The target was a GIY-YIG nuclease family protein from Streptomyces, possibly a single domain of it, and the binder was an antibody Fv. The site consisted mainly of surface loops, with a short stretch of helix and part of a strand.

Target sequence: MRTYVIGIEGSSLVKIGQTSVEPRERRGALQTGLPFELTLLWSVLGDYEAQLHERFAEYRVRGEWFDLSPLGDPLQVIQDAVKRLVVQSAIR

Starting design: VH: EVQLLESGGGLVQPGGSLRLSCAASGISISDGGYTYWVRQAPGKGLEWIGSINNSYSTSTYYADSAKGRFTISRDNSKNTLYLQMNSLRAEDTAVYYCARHSKESGYALGLWGQGTLVTVSS VL: DIQMTQSPSSLSASVGDRVTITCQASESVRKIAFAWYQQKPGKAPKLLIYRASSLQSGVPSRFSGSGSGTDFTLTISSLQPEDFATYYCQQYSALPPVSLTFGGGTKVEIK

Here is the predicted structure of the unmutated complex.
Amino acid sequence: MRTYVIGIEGSSLVKIGQTSVEPRERRGALQTGLPFELTLLWSVLGDYEAQLHERFAEYRVRGEWFDLSPLGDPLQVIQDAVKRLVVQSAIR
Amino acid sequence: EVQLLESGGGLVQPGGSLRLSCAASGISISDGGYTYWVRQAPGKGLEWIGSINNSYSTSTYYADSAKGRFTISRDNSKNTLYLQMNSLRAEDTAVYYCARHSKESGYALGLWGQGTLVTVSS
Amino acid sequence: DIQMTQSPSSLSASVGDRVTITCQASESVRKIAFAWYQQKPGKAPKLLIYRASSLQSGVPSRFSGSGSGTDFTLTISSLQPEDFATYYCQQYSALPPVSLTFGGGTKVEIK
Repeated sequence: MRTYVIGIEGSSLVKIGQTSVEPRERRGALQTGLPFELTLLWSVLGDYEAQLHERFAEYRVRGEWFDLSPLGDPLQVIQDAVKRLVVQSAIR
Repeated sequence: EVQLLESGGGLVQPGGSLRLSCAASGISISDGGYTYWVRQAPGKGLEWIGSINNSYSTSTYYADSAKGRFTISRDNSKNTLYLQMNSLRAEDTAVYYCARHSKESGYALGLWGQGTLVTVSS
Repeated sequence: DIQMTQSPSSLSASVGDRVTITCQASESVRKIAFAWYQQKPGKAPKLLIYRASSLQSGVPSRFSGSGSGTDFTLTISSLQPEDFATYYCQQYSALPPVSLTFGGGTKVEIK
């Protein structure tokens, strides 16, 4: 199980999801119905989707899509959040 | 400290061109956030002119009053935005601000420059 | 496009008065995308209220914001001489916030 982050070309929107298949394959499946290009920005081993969705709930636009632009670089923001979750899991 | 500083304003004749700069310090303009150009004609309200975002490629957006005449660009190495204004008209006379959110303000424009005056006079 | 109607366009009030300024949007606006600004003559606008009701750091507690959907209000509970200024509401039509719209402004004059 992997957590992934997908962006839209030229947009601040990101999708935060989880997948049991290769993240590139998941991006490809999502791309099929869209006229704008999706980019796989990052993925990590583990299922952090629910915790990330809760953490960023205020910035949710719709569904699994978020606008994290007020927090800084969206990818850095998400990566830092996952690092904290990994540390918390290791302490338990 | 976090600051935005506009420059490049001045007196220009109708039909002329001018390039404004917005230099950022203490914050990166390449972080995926939005930065806005907002103008204010003498004695008038605030008017959005255009926006820029730069996640993976530059995206720019323009008000109808600016489309086809104004271009927003940036130089990440100088942490600076530009507003290229062409085919200037008397109604473009205004103080031009750059503005963006701050970490504390969410989407609201917590950071404003002091503005730079553009006067278009025949 | 969402239109913003700000009322009144100007007002005069005495020190100590309660002042209410309204902003009405033509369509529903998310609270997270709504803000109020103060502008004094010759100065850049200054953020007062973000998220419709959150007070910006350093802003006196006499300022408050409320509202949701299409109707938003800025209140000054006890007007002070330094509150002479023009006030603007501002919103984003959608998220991501690619474009923004300001209200027409409310000029507050102290008697």

Residues were numbered sequentially along each chain. In the starting design, VH lay against the target around G10–S12, L41 and D67–D73, while VL covered target L13 and E58–V61. Nothing was measured in the laboratory: every structure and every outcome was computed.

## Candidate 1

The first candidate carried VH Y56→D/Y107→W. Y56, in CDR-H2, had rested against target L41. Y107, in CDR-H3, had packed against target Y59, D67 and P70 and hydrogen-bonded to the D67 backbone.

The predicted grip on the target loosened greatly, and the starting design was retained. No reliable binding pose emerged. Aspartate may have been unsuitable beside a leucine, or tryptophan too bulky for the tyrosine's place, but the two effects could not be separated.

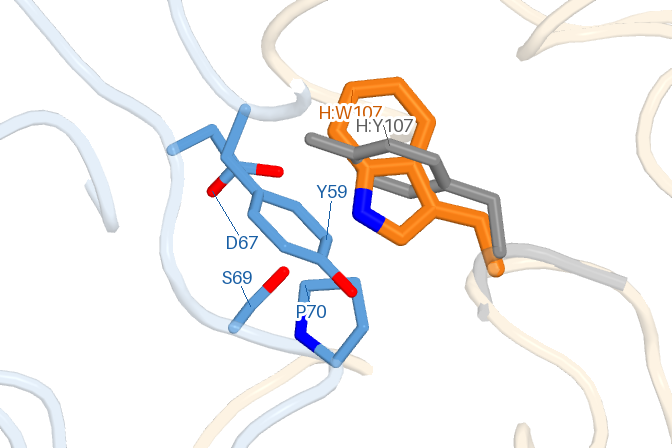
VH Y107→W is overlaid on the earlier design's pose near target Y59, D67, S69 and P70, with the old side chain gray, the new one orange and target residues blue. In every panel, a dashed line is a polar contact in that particular model; the discussion ignores those that don't recur across predictions.

## Candidate 2

The changes were VH D31→S/G106→P/Y107→K. D31, in CDR-H1, had shared a backbone hydrogen bond with target D73. G106 had grazed target P70, and Y107 had contacted target Y59, D67 and P70.

Predicted binding deteriorated sharply, and the changes were dropped. The complex could not be modelled with confidence. Lysine might have paired with target D67, but it lacked a ring for packing, and proline may have distorted CDR-H3.

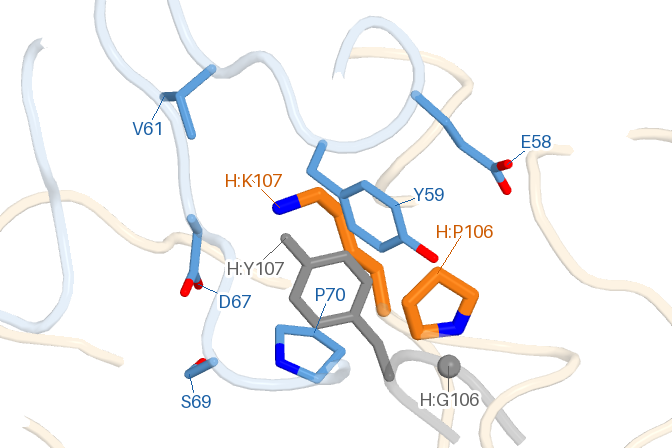
VH Y107→K/G106→P is shown with target E58, Y59, V61, D67, S69 and P70.

## Candidate 3

This candidate carried VH Y34→L/Y56→L. Y34, in CDR-H1, had packed against and hydrogen-bonded to target S12, while Y56 had contacted target L41.

Incorporating the pair left predicted affinity about the same, so the starting design stayed. L34 lay against target S69, and L56 only brushed target D73. VH S55 gained packing on target D73, and VH Y61 packed on target S11 and bonded to the S12 backbone. These gains may have offset the lost tyrosine contacts.

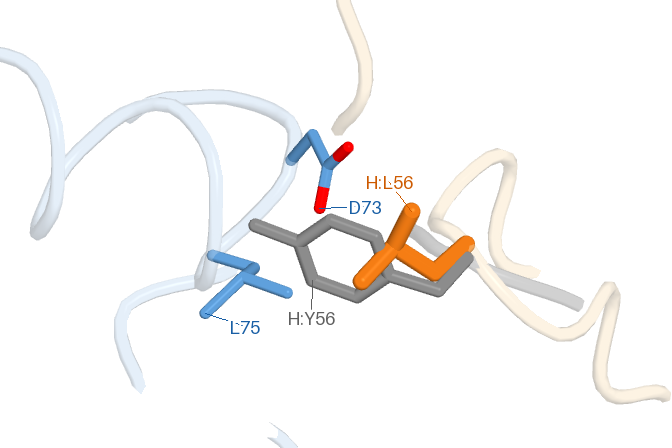
VH Y56→L is shown near target D73 and L75, with the old binder overlaid on the new pose.

## Candidate 4

The single change was VL I32→Y in CDR-L1, where the isoleucine had packed against target E58 and Y59.

The modelled grip became far weaker, and the change was discarded. No dependable pose was found. The space beside E58 and Y59 probably suited a compact aliphatic group and could not accommodate the longer, rigid tyrosine.

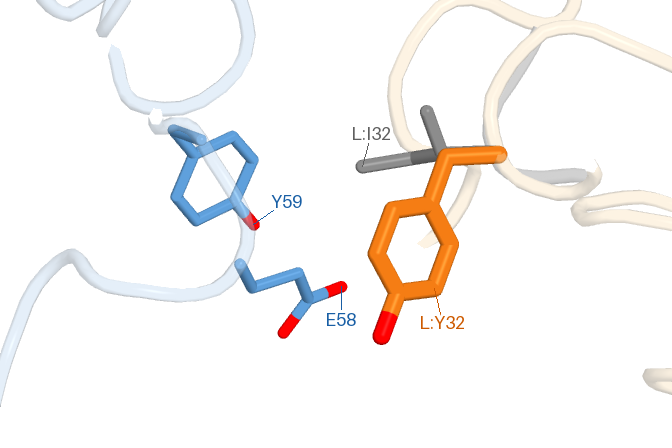
VL I32→Y is shown with target E58 and Y59.

## Candidate 5

The changes were VH G33→N/H101→T/Y107→L. G33 had lightly touched target S69, H101 had packed on target P70, and Y107 had spanned target Y59, D67 and P70.

Binding was predicted to deteriorate, and the starting design remained the best so far. The pose was again uncertain. Flat rings pack well against proline, so removing both rings beside target P70 was a plausible cause, although N33 could also have contributed.

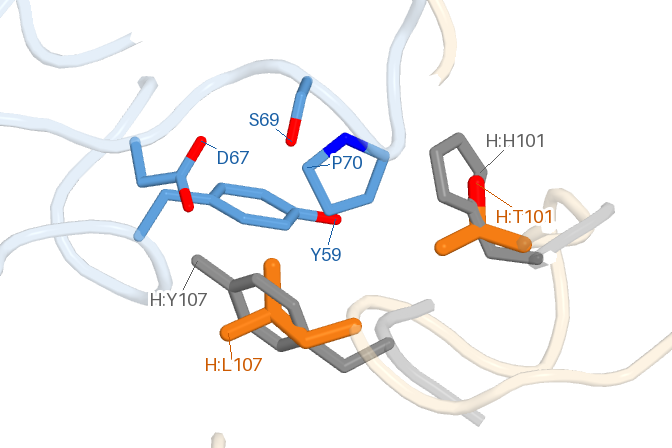
VH Y107→L/H101→T is shown with target Y59, D67, S69 and P70.

## Candidate 6

This candidate combined VH Y34→G/S102→Y with VL R51→F. Y34 had bonded to target S12, and S102 had skimmed target P70. R51, in CDR-L2, had formed a salt bridge with target E58 and a hydrogen bond with target Y59.

Incorporating these changes did not appreciably alter computed affinity, and they were not kept. G34 and F51 made only marginal contact with target S69 and E58, respectively, and Y102 made no lasting contact. VH D31 lost its bond to target D73. New hydrogen bonds from the backbones of VH G33 to target P70 and VL A94 to target S11 may have compensated, along with VH N54 packing on target D73.

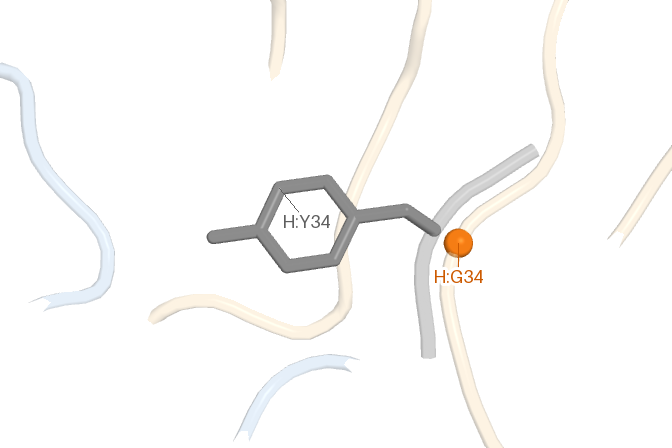
VH Y34→G is shown with the old binder overlaid on the new pose and no target residue close enough to draw.

## Candidate 7

The change was VH H101→P in CDR-H3, where the histidine had packed on target P70.

The predicted grip neither tightened nor loosened, and the histidine was retained. The binder adopted a different pose, in which P101 still packed on P70. This suggested that a nonpolar ring could also supply the contact, although the altered pose complicated the comparison.

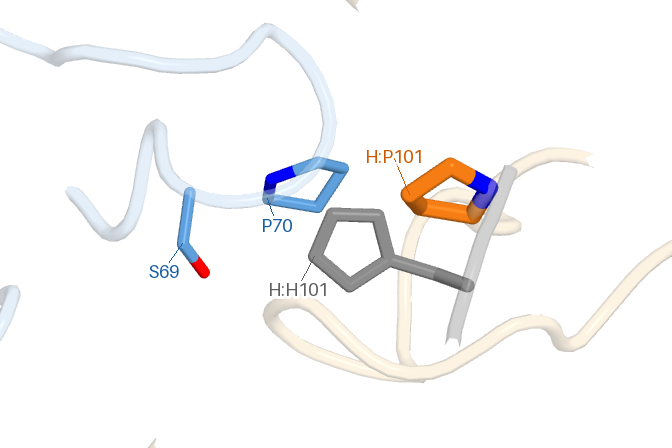
VH H101→P is shown with target S69 and P70.

## Candidate 8

This candidate paired VH G106→A with VL L95→I. G106 had made glancing contact with target P70, and L95, in CDR-L3, had packed on target V61.

Predicted binding improved, and the candidate became the best design so far. Both new residues kept their predecessors' contacts, while VH Y34 lost its hydrogen bond to target S12, so the contacts did not explain the gain. Alanine may have stiffened CDR-H3, or isoleucine may have fitted the valine better; neither was tested alone.

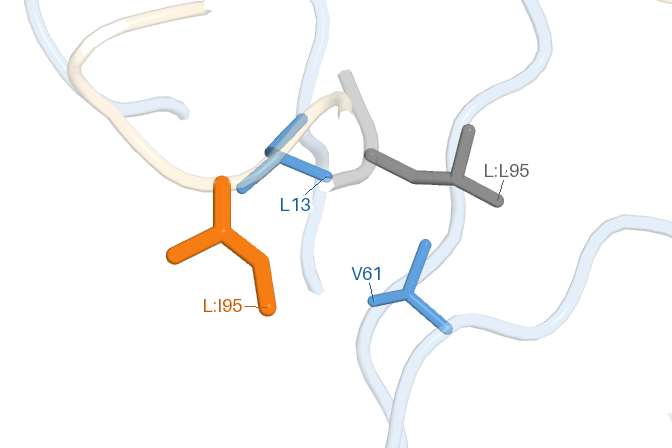
VL L95→I is shown near target L13 and V61, with the old binder overlaid on the new pose.

## Candidate 9

The change was VH G33→Y in CDR-H1, where the glycine had only skirted target S69 and G72.

Incorporating it boosted predicted affinity, and it was carried forward. Y33 packed against target L71 and G72. VH Y61 gained packing on target S11 and VL Y92 a hydrogen bond to target S12, whereas VH D31 lost its bond to target D73 and VH Y56 its contacts with target G7 and I8. The ring probably covered nonpolar surface that glycine had left open, outweighing those losses.

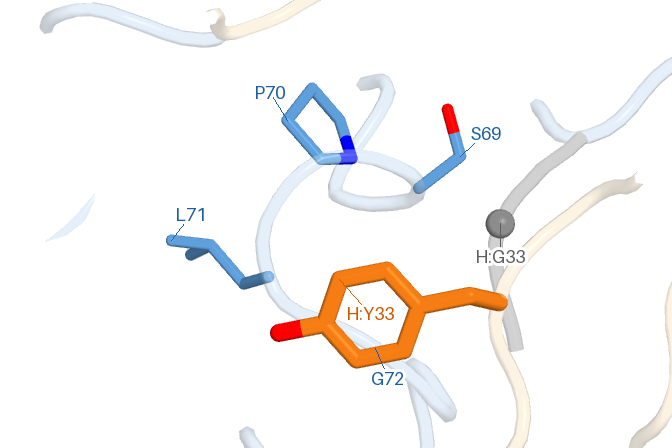
VH G33→Y is shown with target S69, P70, L71 and G72.

## Candidate 10

The change was VH K103→L in CDR-H3, where the lysine had been in slight contact with target P70.

The computed grip was essentially unchanged, so candidate 9 remained the best design so far. L103 grazed target P70 and L71. It probably buried too little surface for its greater hydrophobicity to matter.

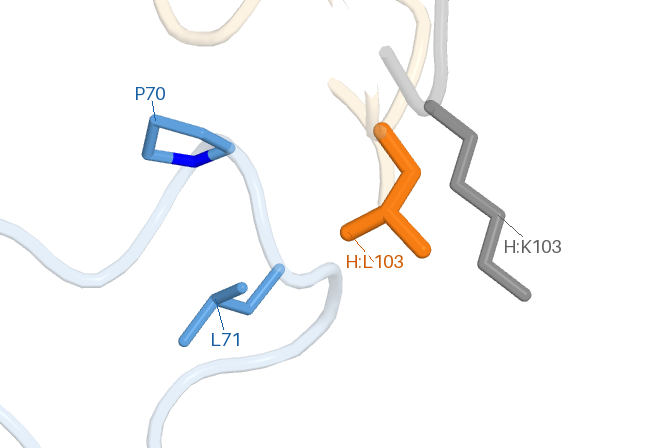
VH K103→L is shown with target P70 and L71.

## Candidate 11

The changes were VH Y34→L/N53→T/N54→S. Y34 had packed on target S12 and S69, whereas the two CDR-H2 asparagines had made no persistent target contact.

Binding was predicted to weaken, and the changes were set aside. L34 retained only S69, T53 and S54 made no stable contact, and VL Y92 lost its bond to target S12. Because Y34→L had been tolerated in candidate 3, the loss may have reflected the CDR-H2 changes or the absence of compensating contacts in this background.

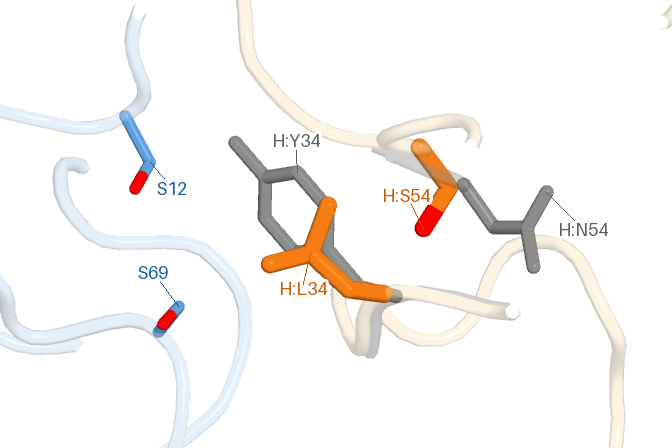
VH Y34→L/N54→S is shown with target S12 and S69.

## Candidate 12

This candidate carried VH Y56→L/Y107→L. Y56 had by now only brushed target D73 and L75, while Y107 still packed on target Y59, D67 and P70 and bonded to the D67 backbone.

Incorporating the pair greatly reduced predicted affinity, and it was not adopted. No trustworthy pose was obtained. Y107→L was the likelier cause, since leucine offered neither a ring nor a hydroxyl and Y56→L had been tolerated in candidate 3.

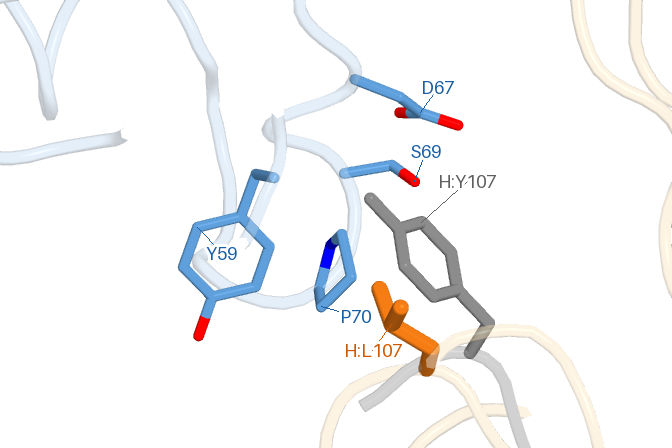
VH Y107→L is overlaid on the earlier design's pose near target Y59, D67, S69 and P70.

## Candidate 13

This candidate combined VH A108→G/G110→A in CDR-H3 with VL F34→L in CDR-L1. None of the original residues had consistently touched the target.

The predicted grip tightened, making this the best design so far. The new residues also lacked steady target contacts. VH Y107 gained a hydrogen bond to the target D67 side chain but stopped packing on target Y59, and VL Y92 lost its bonds to target S12 and D67. The changes probably acted indirectly by adjusting how the loops sat, and none could be credited individually.

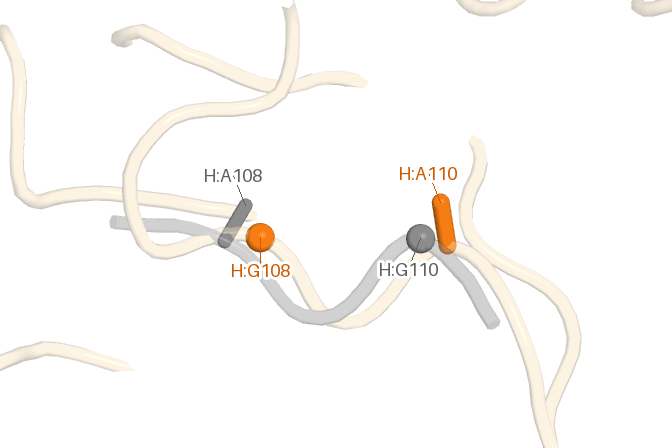
VH A108→G/G110→A is shown with no target residue close enough to draw.

## Candidate 14

The change was VL A94→L in CDR-L3. The alanine had packed on target L13 and D67, and its backbone had hydrogen-bonded to target S11.

Modelled binding deteriorated markedly, and candidate 13 was retained. The pose shifted, leaving L94 in faint contact with target Y59, R60 and V61. VH Y61 lost its hold on target G10 and S11, although VH D31, Y34 and Y56 regained earlier contacts. Leucine was probably too large for the alanine's niche and displaced the binder.

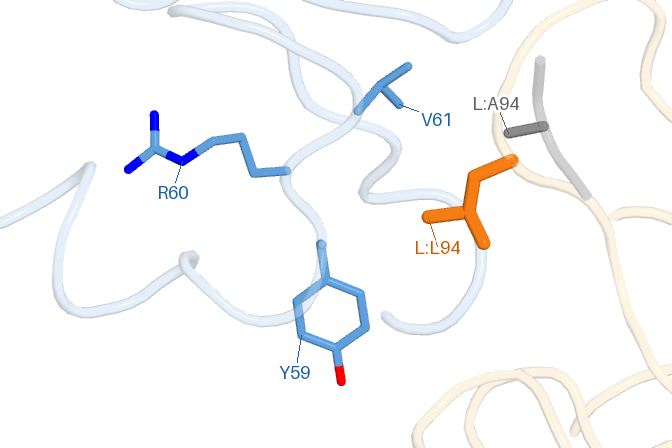
VL A94→L is shown near target Y59, R60 and V61, with the old binder overlaid on the new pose.

## Candidate 15

This candidate paired VH S102→Y with VL Y92→A. S102 had lightly contacted target P70, and Y92, in CDR-L3, had just reached target S12 and D67.

Incorporating both sharply lowered expected affinity, and they were dropped. The pose could not be confidently assigned. Such light contacts did not account for the loss. Since S102→Y had been tolerated in candidate 6, Y92 may have been needed to support the surrounding loops.

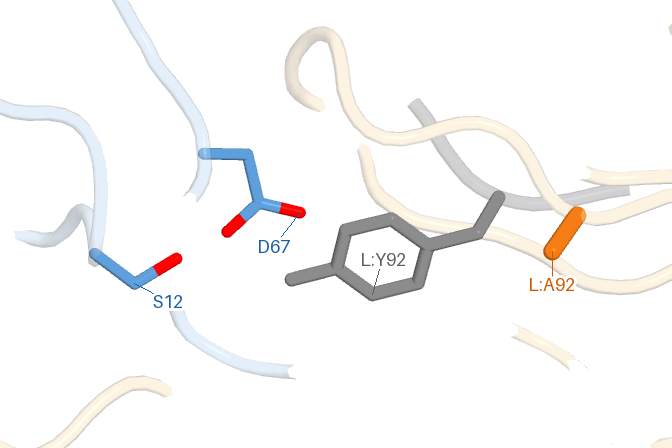
VL Y92→A is shown with target S12 and D67.

## Candidate 16

The change was VL P97→F in CDR-L3, where the proline had made no sustained target contact.

The predicted grip loosened greatly, and the change was not kept. F97 packed on target G10, VH Y107 regained target Y59, and VL Y92 engaged target D67. However, VH Y61 lost its bond to the target S11 backbone, VH Y107 its bond to target D67, and VL R30 its packing on target V61. The proline had probably held CDR-L3 in a shape that supported these contacts.

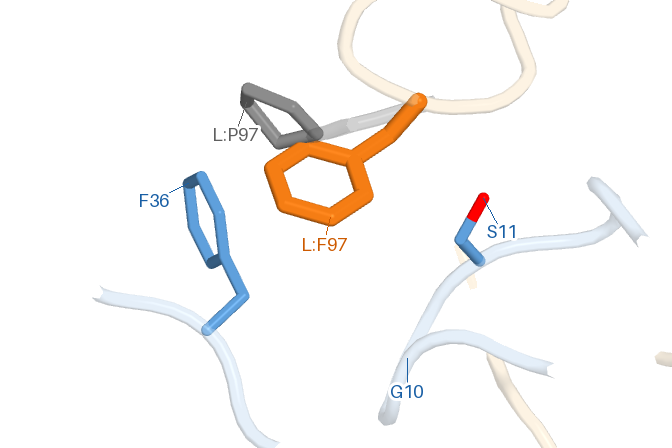
VL P97→F is shown with target G10, S11 and F36.

## Final design and target preferences

Candidate 13 was the best design overall. It carried VH G33→Y/G106→A/A108→G/G110→A and VL F34→L/L95→I, and was predicted to bind far better than the starting design, with a confidently modelled interface.

Final sequence: VH: EVQLLESGGGLVQPGGSLRLSCAASGISISDGYYTYWVRQAPGKGLEWIGSINNSYSTSTYYADSAKGRFTISRDNSKNTLYLQMNSLRAEDTAVYYCARHSKESAYGLALWGQGTLVTVSS VL: DIQMTQSPSSLSASVGDRVTITCQASESVRKIALAWYQQKPGKAPKLLIYRASSLQSGVPSRFSGSGSGTDFTLTISSLQPEDFATYYCQQYSAIPPVSLTFGGGTKVEIK

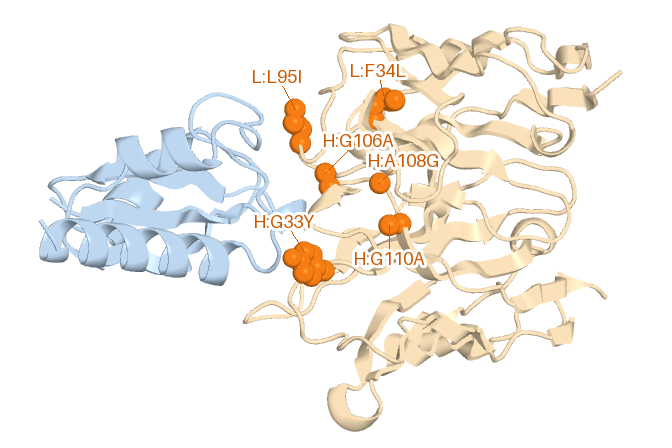
The final complex is shown with the target pale blue, the binder pale orange and side chains that differ from the start as orange spheres.

The predictions favored covering target P70–G72 with rings and nonpolar groups, supplied by VH Y33, H101, A106 and Y107. Tyrosine at VH 33 was the only gain traced to a single change. VH Y107 combined packing on target P70 with a hydrogen bond to target D67, and every candidate that replaced it fared worse, though always alongside other changes.

On VL, the predictions favored compact side chains: isoleucine at 32 against target E58 and Y59, isoleucine or leucine at 95 against target V61, and alanine at 94 against target L13 and D67. The target G10–S12 loop was held by packing and by hydrogen bonds from VH framework residue Y61 and the VL A94 backbone. VL R51 paired with target E58, although one candidate tolerated losing that salt bridge.

The predictions argued against adding bulk at VL 32 or 94, exchanging VL P97 for a large aromatic residue, and, less certainly, truncating VL Y92. They favored filling open surface beside target L71 while preserving the residues that appeared to shape the binding loops.